A nanobody against a DUF3237 family protein

Our target is a DUF3237 family protein from Burkholderiales, with this sequence: MIAPNEATSPFVPVLKPAGRIEVKVAPPMMLGELAGTERRLISILGGSVEVAGRVGQILPGGSDLQEVRADGTISLTARYAADFGDAGKLLIENTGLRREKRAGDDSRPEGGTPDGGPYFRGVLHFSAPPGALHWLNDSIFVSSGVREGGTVYLDIHQVC

The nanobody we start from reads: QVQLVESGGGLVQAGGSLRLSCAASGFTTNKYDIYWYRQAPGKEREWVAAIDMEDGSTEYADSVKGRFTISRDNAKNTVYLQMNSLKPEDTAVYYCYVLEYRDYWGQGTQVTVSA

This is the structural model for those sequences.
């Protein structure tokens, strides 16, 4: 006899808090316009990643390639690495959007941006070595962000 | 609405000085940077200097270090760019810029440095 423990269809994904990232960035390097879209490169200078109960240091050499659409929406693709010492080095990719807040952005009861600030959301993928960080390879993550001066702050959630 | 208005541009002889102003309005916090960029004809905008509006720390492009000074007056919500020892290659339209939740550019002010 099979127990009545059928899997429920996942119509709405569950988000689980997973950590934080602080990214220190350089002034944007303007790459010029293509077909009404402004292009720019933002060098990543350093920062920290807190995930899996560990803290890593962001390595230099990463970048955030951005495109600014005619309506002011910024699309971004950031790629960088973090050093977690004995747990190894983590590759991080964040593809996202940053724009003015609109009606309906905070449709969930727990709210959207805490201060009513802009829409700043991304999809994160990790590439992690074997060991304590390895499980990061097996999930998609999302971020909510804010930029304060030369630092970007990201809260990270696992999509379950 | 965020607005940035530059002023203070003009014609000056090489070796001379100018002081640019950027009047900022419409911000709800002081947790942002103001940047100066410049654009010569036919070139991309290039970064010149930056100031953190919260703590006042400054940064400069190598091409202007020691000649340009960025400063702020929080009472007036205004940022200044003092440009000394000007060279013909400093000729450009100078823009102030903020990246908060989107791009905000001023209209620009022309600086022309004659030989």
């Amino acid at each position: 006899m099979i127990a009545p423990n059928e899997a429920t269809s996942p119509f709405v994904p569950v988000l689980k808090p997973a950590g934080r990232i602080e990214v220190k960035v350089a002034p944007p390097m303007m790459l010029g316009e293509l077909a009404g879209t402004e292009r720019r490169l933002i060098s990543i200078l350093g920062g920290s990643v807190e995930v899996a109960g560990r803290v890593g240091q962001i390595l230099p050499g990463g970048s955030d390639l951005q495109e600014v659409r005619a309506d002011g929406t910024i699309s971004l693709t950031a790629r960088y690495a973090a050093d977690f010492g004995d747990a190894g080095k983590l590759l991080i990719e964040n593809t996202g959007l940053r724009r003015e807040k609109r009606a309906g952005d905070d449709s969930r009861p727990e709210g959207g941006t805490p201060d009513g600030g802009p829409y700043f959301r991304g999809v994160l993928h990790f590439s992690a070595p074997p060991g304590a960080l390895h499980w990061l390879n097996d999930s998609i993550f999302v971020s909510s962000g804010v930029r304060e001066g030369g630092t970007v702050y990201l809260d990270i959630h696992q999509v379950c | 609405q965020v607005q940035l208005v530059e002023s203070g541009g003009g014609l000056v002889q090489a070796g001379g000085s100018l002081r640019l102003s950027c009047a900022a309005s419409g911000f709800t916090t002081n947790k942002y940077d103001i940047y100066w960029y410049r654009q010569a004809p036919g070139k991309e905008r290039e970064w010149v200097a930056a100031i953190d509006m919260e703590d006042g720390s400054t940064e400069y492009a190598d091409s202007v270090k020691g000649r340009f000074t960025i400063s702020r007056d929080n009472a007036k919500n205004t940022v200044y760019l003092q440009m000394n020892s000007l060279k013909p290659e400093d000729t450009a339209v100078y823009y102030c810029y903020v990246l908060e939740y989107r791009d905000y550019w001023g209209q620009g002010t022309q600086v022309t440095v004659s030989a």

Every structure and binding effect we discuss comes from computation, and none has been measured.

We begin by changing the binder's Tyr35 to Phe in CDR1, numbering sequentially along the chain. Predicted binding is far weaker. The tyrosine rests against target Pro27 and Pro28 and hydrogen bonds to target Arg147, whereas phenylalanine keeps only Pro27. Binder Leu99 and Tyr101 also lose touch with target Arg40 and Glu100, respectively, so one hydroxyl seems to help seat the wider interface. The starting design remains our template, the best so far.

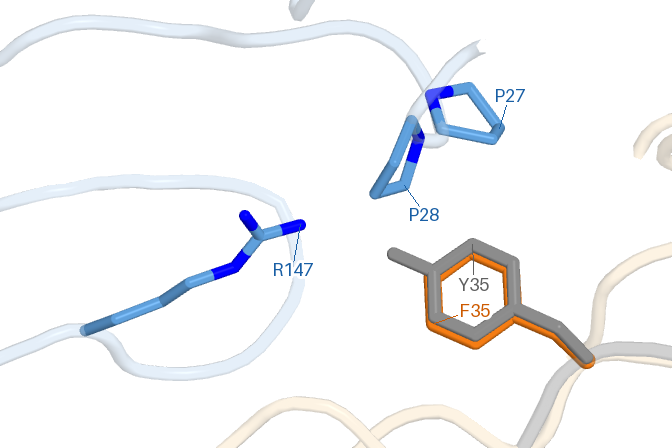
Tyr35 to Phe beside target Pro27, Pro28 and Arg147, with the old side chain gray, the new one orange and the target's residues blue. Throughout, dashed lines are the polar contacts of just the one model drawn; a bond that most other predictions lack is treated as absent in the text.

The next round makes two replacements in CDR3, Tyr97 to Glu and Glu100 to Asp. The pair is predicted to be severely damaging. In the template, Tyr97 lies against target Met30 and hydrogen bonds to target Arg40, while the backbone of binder Glu100 bonds to target Arg98. The variant cannot be placed reliably on the target. Losing the ring against methionine is a plausible cause, but we cannot separate the two changes.

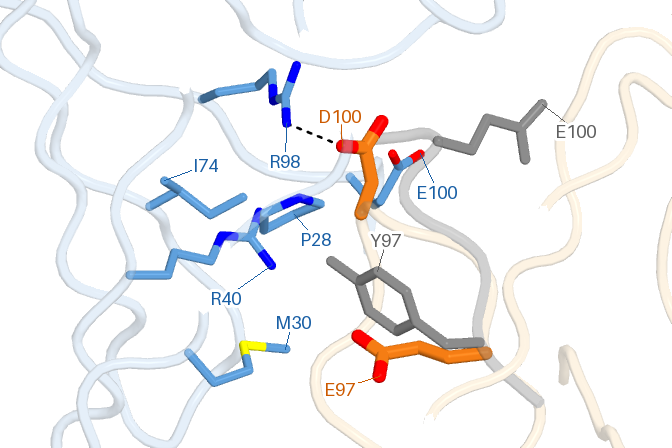
Tyr97 to Glu and Glu100 to Asp, with target Met30, Arg40 and Arg98.

Staying in CDR3, we take Leu99 to Phe, and predicted binding is essentially unchanged. Leucine touches target Arg40 and Arg147, and the larger ring also reaches Pro28, Ile42 and Arg98. However, binder Tyr35 parts from target Pro28, and binder Tyr101 from target Glu100. The gains and losses may cancel, and the template stands.

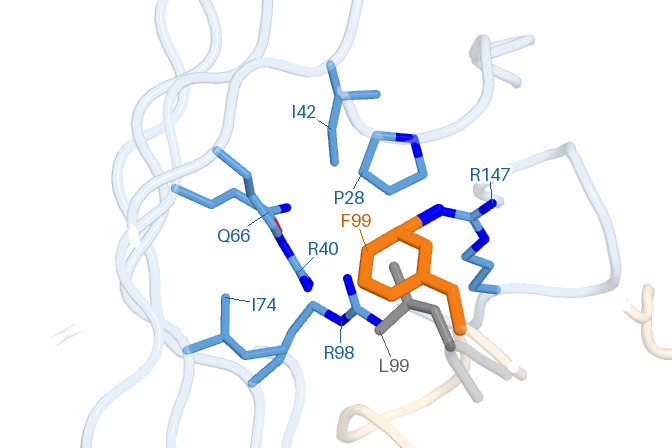
Leu99 to Phe among target Pro28, Arg40, Ile42, Arg98 and Arg147.

What about Leu99 to Val? This is predicted to be tolerated, without any gain, so we keep leucine. The smaller valine holds on to target Arg147 and gives up Arg40. It appears that hydrophobic bulk matters little at this position.

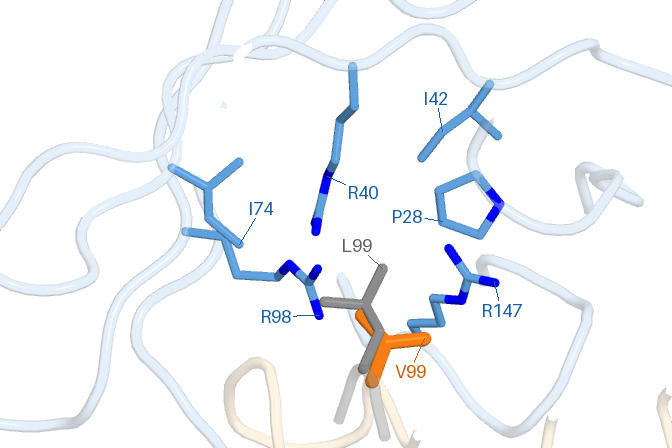
Leu99 to Val near target Arg40 and Arg147.

Now we pair Glu100 to Tyr with Asp103 to Glu in the binder's CDR3. Predicted binding is greatly reduced, and neither replacement is kept. The template has a backbone hydrogen bond from position 100 to target Arg98 and a salt bridge from Asp103 to target Arg40. A longer acid could misalign that bridge, or the ring could crowd the loop, but we have no trustworthy model of the complex to tell us.

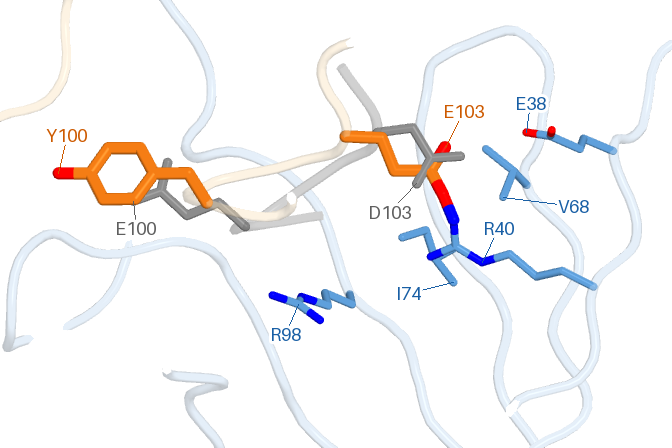
Glu100 to Tyr and Asp103 to Glu, with target Glu38, Arg40 and Arg98.

Back in CDR1, Tyr35 to Arg is predicted to be highly damaging. No dependable arrangement of the two proteins emerges. Presumably arginine misses the ring's fit against the target prolines, and it would bring a positive charge toward target Arg147. Tyrosine stays.

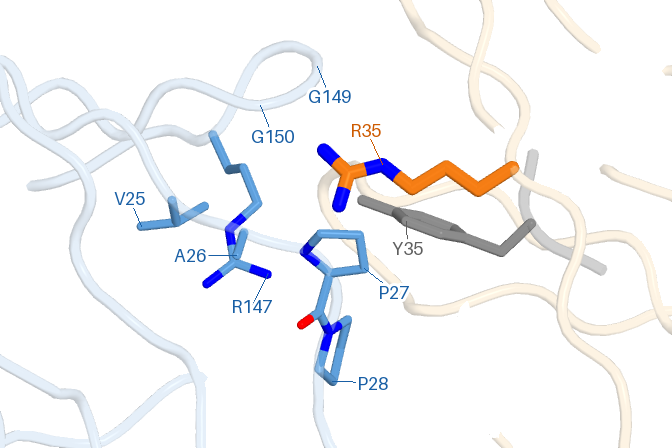
Tyr35 to Arg near target Pro27, Pro28 and Arg147.

Our next round combines Tyr32 to Ile in CDR1 with Leu99 to Asn in CDR3. Predicted binding is stronger, and both enter the template. Position 32 only grazes target Gly149, before and after. Asn99 still leans on target Arg147 and leaves Arg40, but adds a hydrogen bond to target Arg98 and a backbone hydrogen bond to Arg147. In the binder's framework, Glu44 now meets target Leu31 and Gly32, while binder Tyr35 loses Pro28. A polar amide plausibly suits these arginines better than a hydrocarbon, though neither replacement can be credited alone.

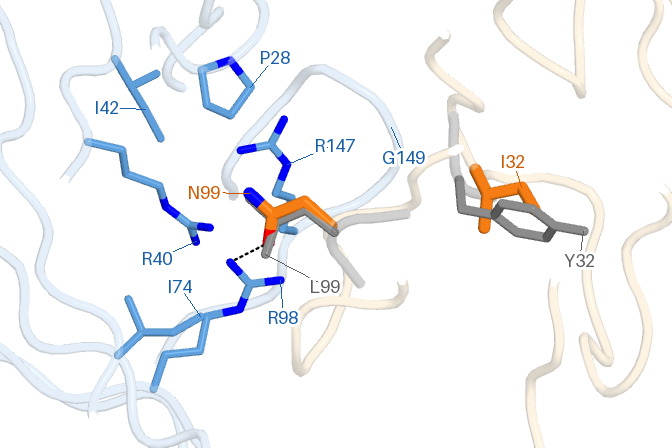
Tyr32 to Ile and Leu99 to Asn, with target Arg40, Arg98, Arg147 and Gly149.

On this template we change Tyr101 to Ile in CDR3, which leaves predicted binding about the same. Both side chains sit against target Glu100 and Pro118, suggesting that this contact needs no aromatic ring. The replacement is not adopted.

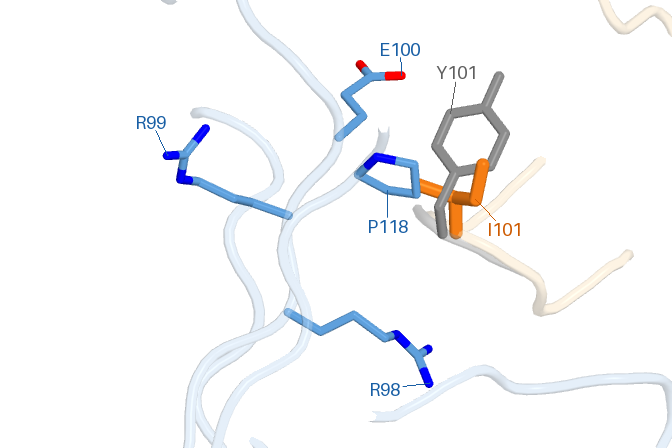
Tyr101 to Ile beside target Glu100 and Pro118.

Then comes a charge reversal in CDR1, Asp33 to Arg. It is predicted to be advantageous, and we carry it forward. Aspartate touches target Gly149 and hydrogen bonds to the backbone of Gly150, while arginine keeps only the Gly149 contact. These contacts do not explain the gain. Attraction to nearby target Glu148 is conceivable, but Arg33 shows no salt bridge to it.

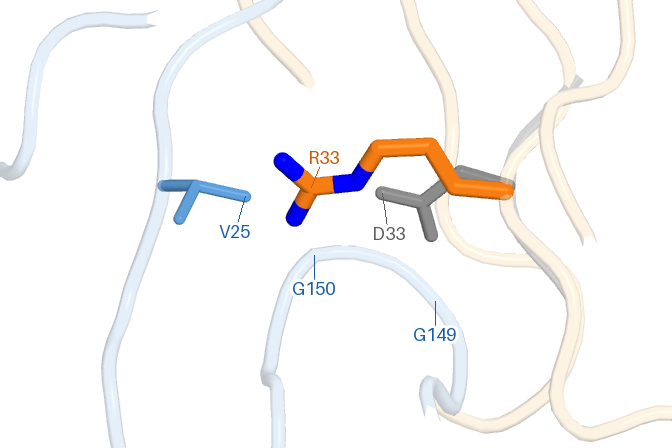
Asp33 to Arg near target Val25, Gly149 and Gly150.

With Asp103 to Ser in CDR3, predicted binding is weaker. Serine trades the salt bridge with target Arg40 for hydrogen bonds to target Glu38 and Arg40. Binder Asn99 also gains a bond to Arg40, and binder Arg102 reaches target Gly72. The charge pair seems to be worth more than these additions, and the template keeps its aspartate.

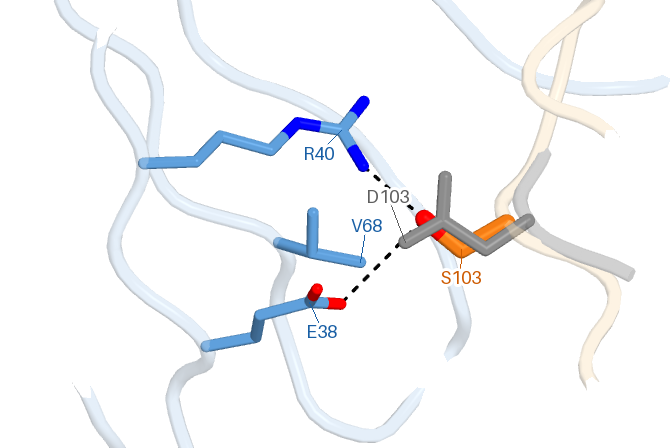
Asp103 to Ser with target Glu38, Arg40 and Val68.

At the same position we try Asp103 to Tyr. Predicted binding is sharply reduced, so we set it aside. The binder's placement is too uncertain for us to read contacts, but tyrosine removes the charge that pairs with target Arg40, and its bulk may be hard to accommodate.

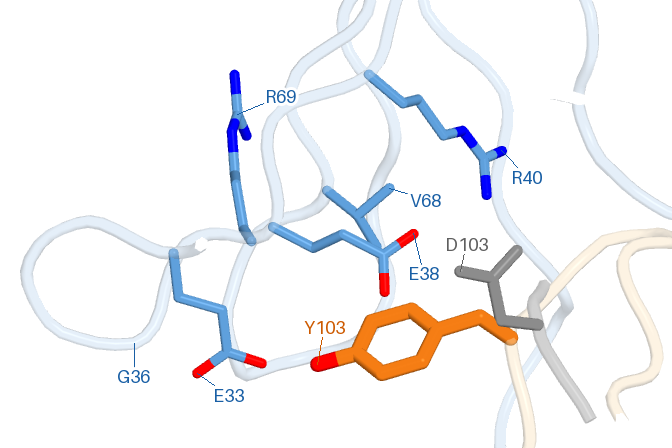
Asp103 to Tyr with target Glu38, Arg40, Val68 and Arg69.

Elsewhere in CDR3, Tyr101 to Glu is predicted to be tolerated, with no benefit that would change the template. Glutamate contacts target Glu100 and Pro118 just as tyrosine does. Since even an acid beside an acid carries no evident cost, charge is probably not decisive here.

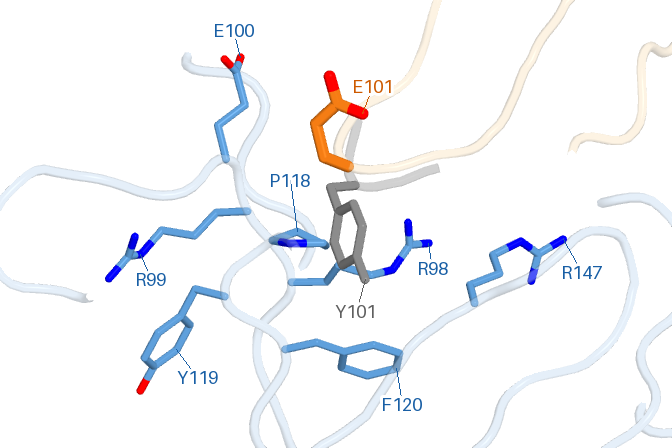
Tyr101 to Glu near target Arg98, Glu100 and Pro118.

We turn to CDR1 for Lys31 to Leu together with Arg33 to Tyr. Predicted binding is much weaker, and both are dropped. In the current template, Lys31 forms a salt bridge with target Glu148, and its backbone hydrogen bonds to that of target Gly149. Leucine still touches Glu148 but makes neither bond, while Tyr33 contacts Gly149 as arginine does. The lost polar interactions may explain the result, although both replacements remove a positive charge and either could contribute.

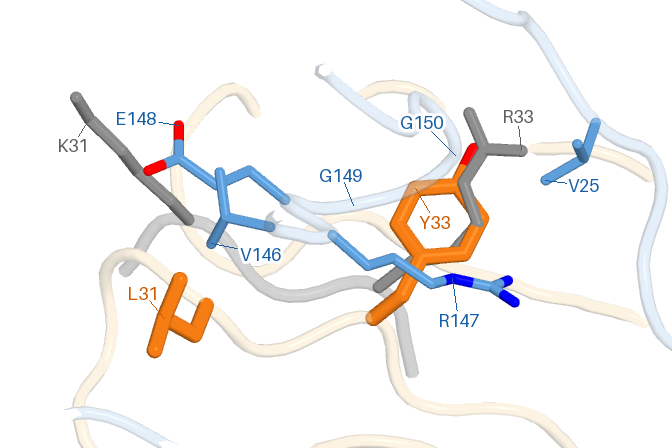
Lys31 to Leu and Arg33 to Tyr, with target Glu148, Gly149 and Gly150.

The next round revisits Tyr101 to Ile, now with Arg33 in place. Predicted binding is improved, and isoleucine joins the template. It preserves the contacts with target Glu100 and Pro118, adds Gly117, and hydrogen bonds through its backbone to target Arg98. The same replacement was neutral when position 33 was aspartate, so its value appears to depend on the rest of the binder, perhaps through a small shift in how the loop sits.

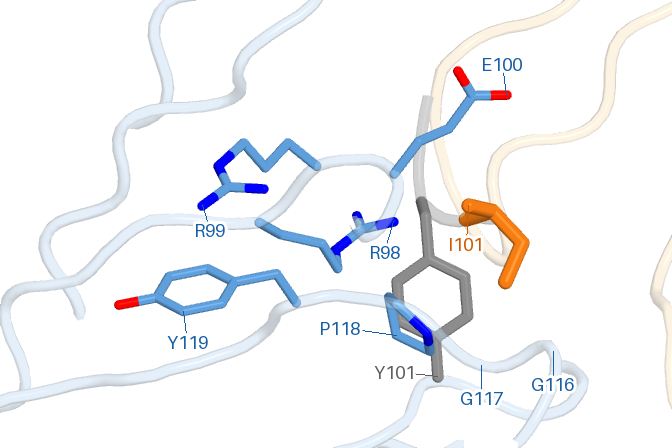
Tyr101 to Ile among target Arg98, Glu100, Gly117 and Pro118.

From there, Ile101 to Leu is predicted to be damaging. Leucine retains target Glu100 and Pro118, but loses Gly117 and the backbone bond to Arg98. The two side chains are isomers, so the difference probably lies in shape, with isoleucine branching closer to the backbone. We keep isoleucine.

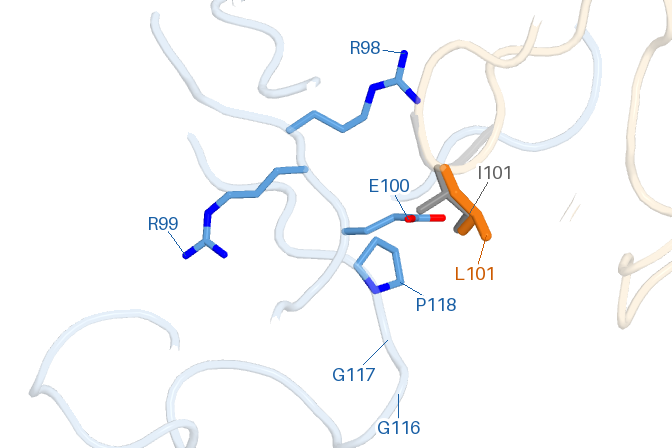
Ile101 to Leu among target Arg98, Glu100, Gly117 and Pro118.

The best design overall therefore carries Tyr32 to Ile, Asp33 to Arg, Leu99 to Asn and Tyr101 to Ile. Its predicted binding is far stronger than that of the starting nanobody, and its interface is modelled with confidence. Here is its sequence: QVQLVESGGGLVQAGGSLRLSCAASGFTTNKIRIYWYRQAPGKEREWVAAIDMEDGSTEYADSVKGRFTISRDNAKNTVYLQMNSLKPEDTAVYYCYVNEIRDYWGQGTQVTVSA

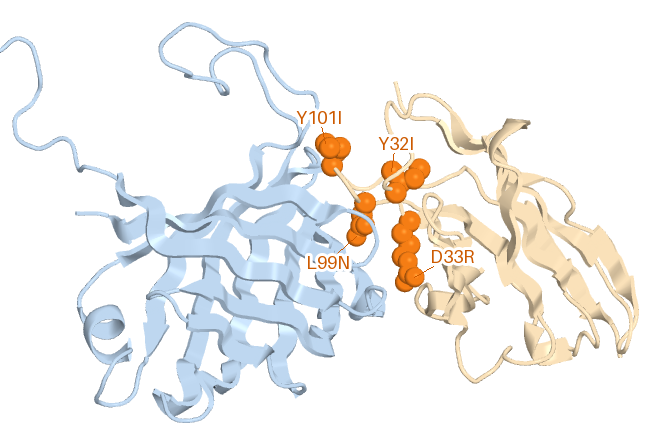
The whole final complex, with the target pale blue, the binder pale orange and the side chains that differ from the start as orange spheres.

So what does this target want from a binder? The predictions favor an aromatic surface over target Pro27, Pro28 and Met30, supplied by binder Tyr35, Tyr37, Trp47, Tyr97 and Trp105, with Glu44 alongside at target Leu31 and Gly32. Of these, only Tyr35 is tested alone, and there the preference is for a ring with a hydroxyl that can reach target Arg147.

Around that surface, they favor complementary charges: binder Asp103 against target Arg40, binder Arg102 against target Glu100, and binder Lys31 and Arg33 near target Glu148 and Gly149. In CDR3, the favored design has asparagine at 99, introduced along with Ile32, and isoleucine at 101, with the backbone of positions 99 to 101 hydrogen bonding to target Arg98.

The predictions argue against phenylalanine or arginine at 35, serine or tyrosine at 103, and leucine in place of Ile101, as well as the paired replacements tried at 97 and 100, 100 and 103, and 31 and 33. Extra contacts alone do not ensure stronger predicted binding, especially when they come at the price of the salt bridge to target Arg40.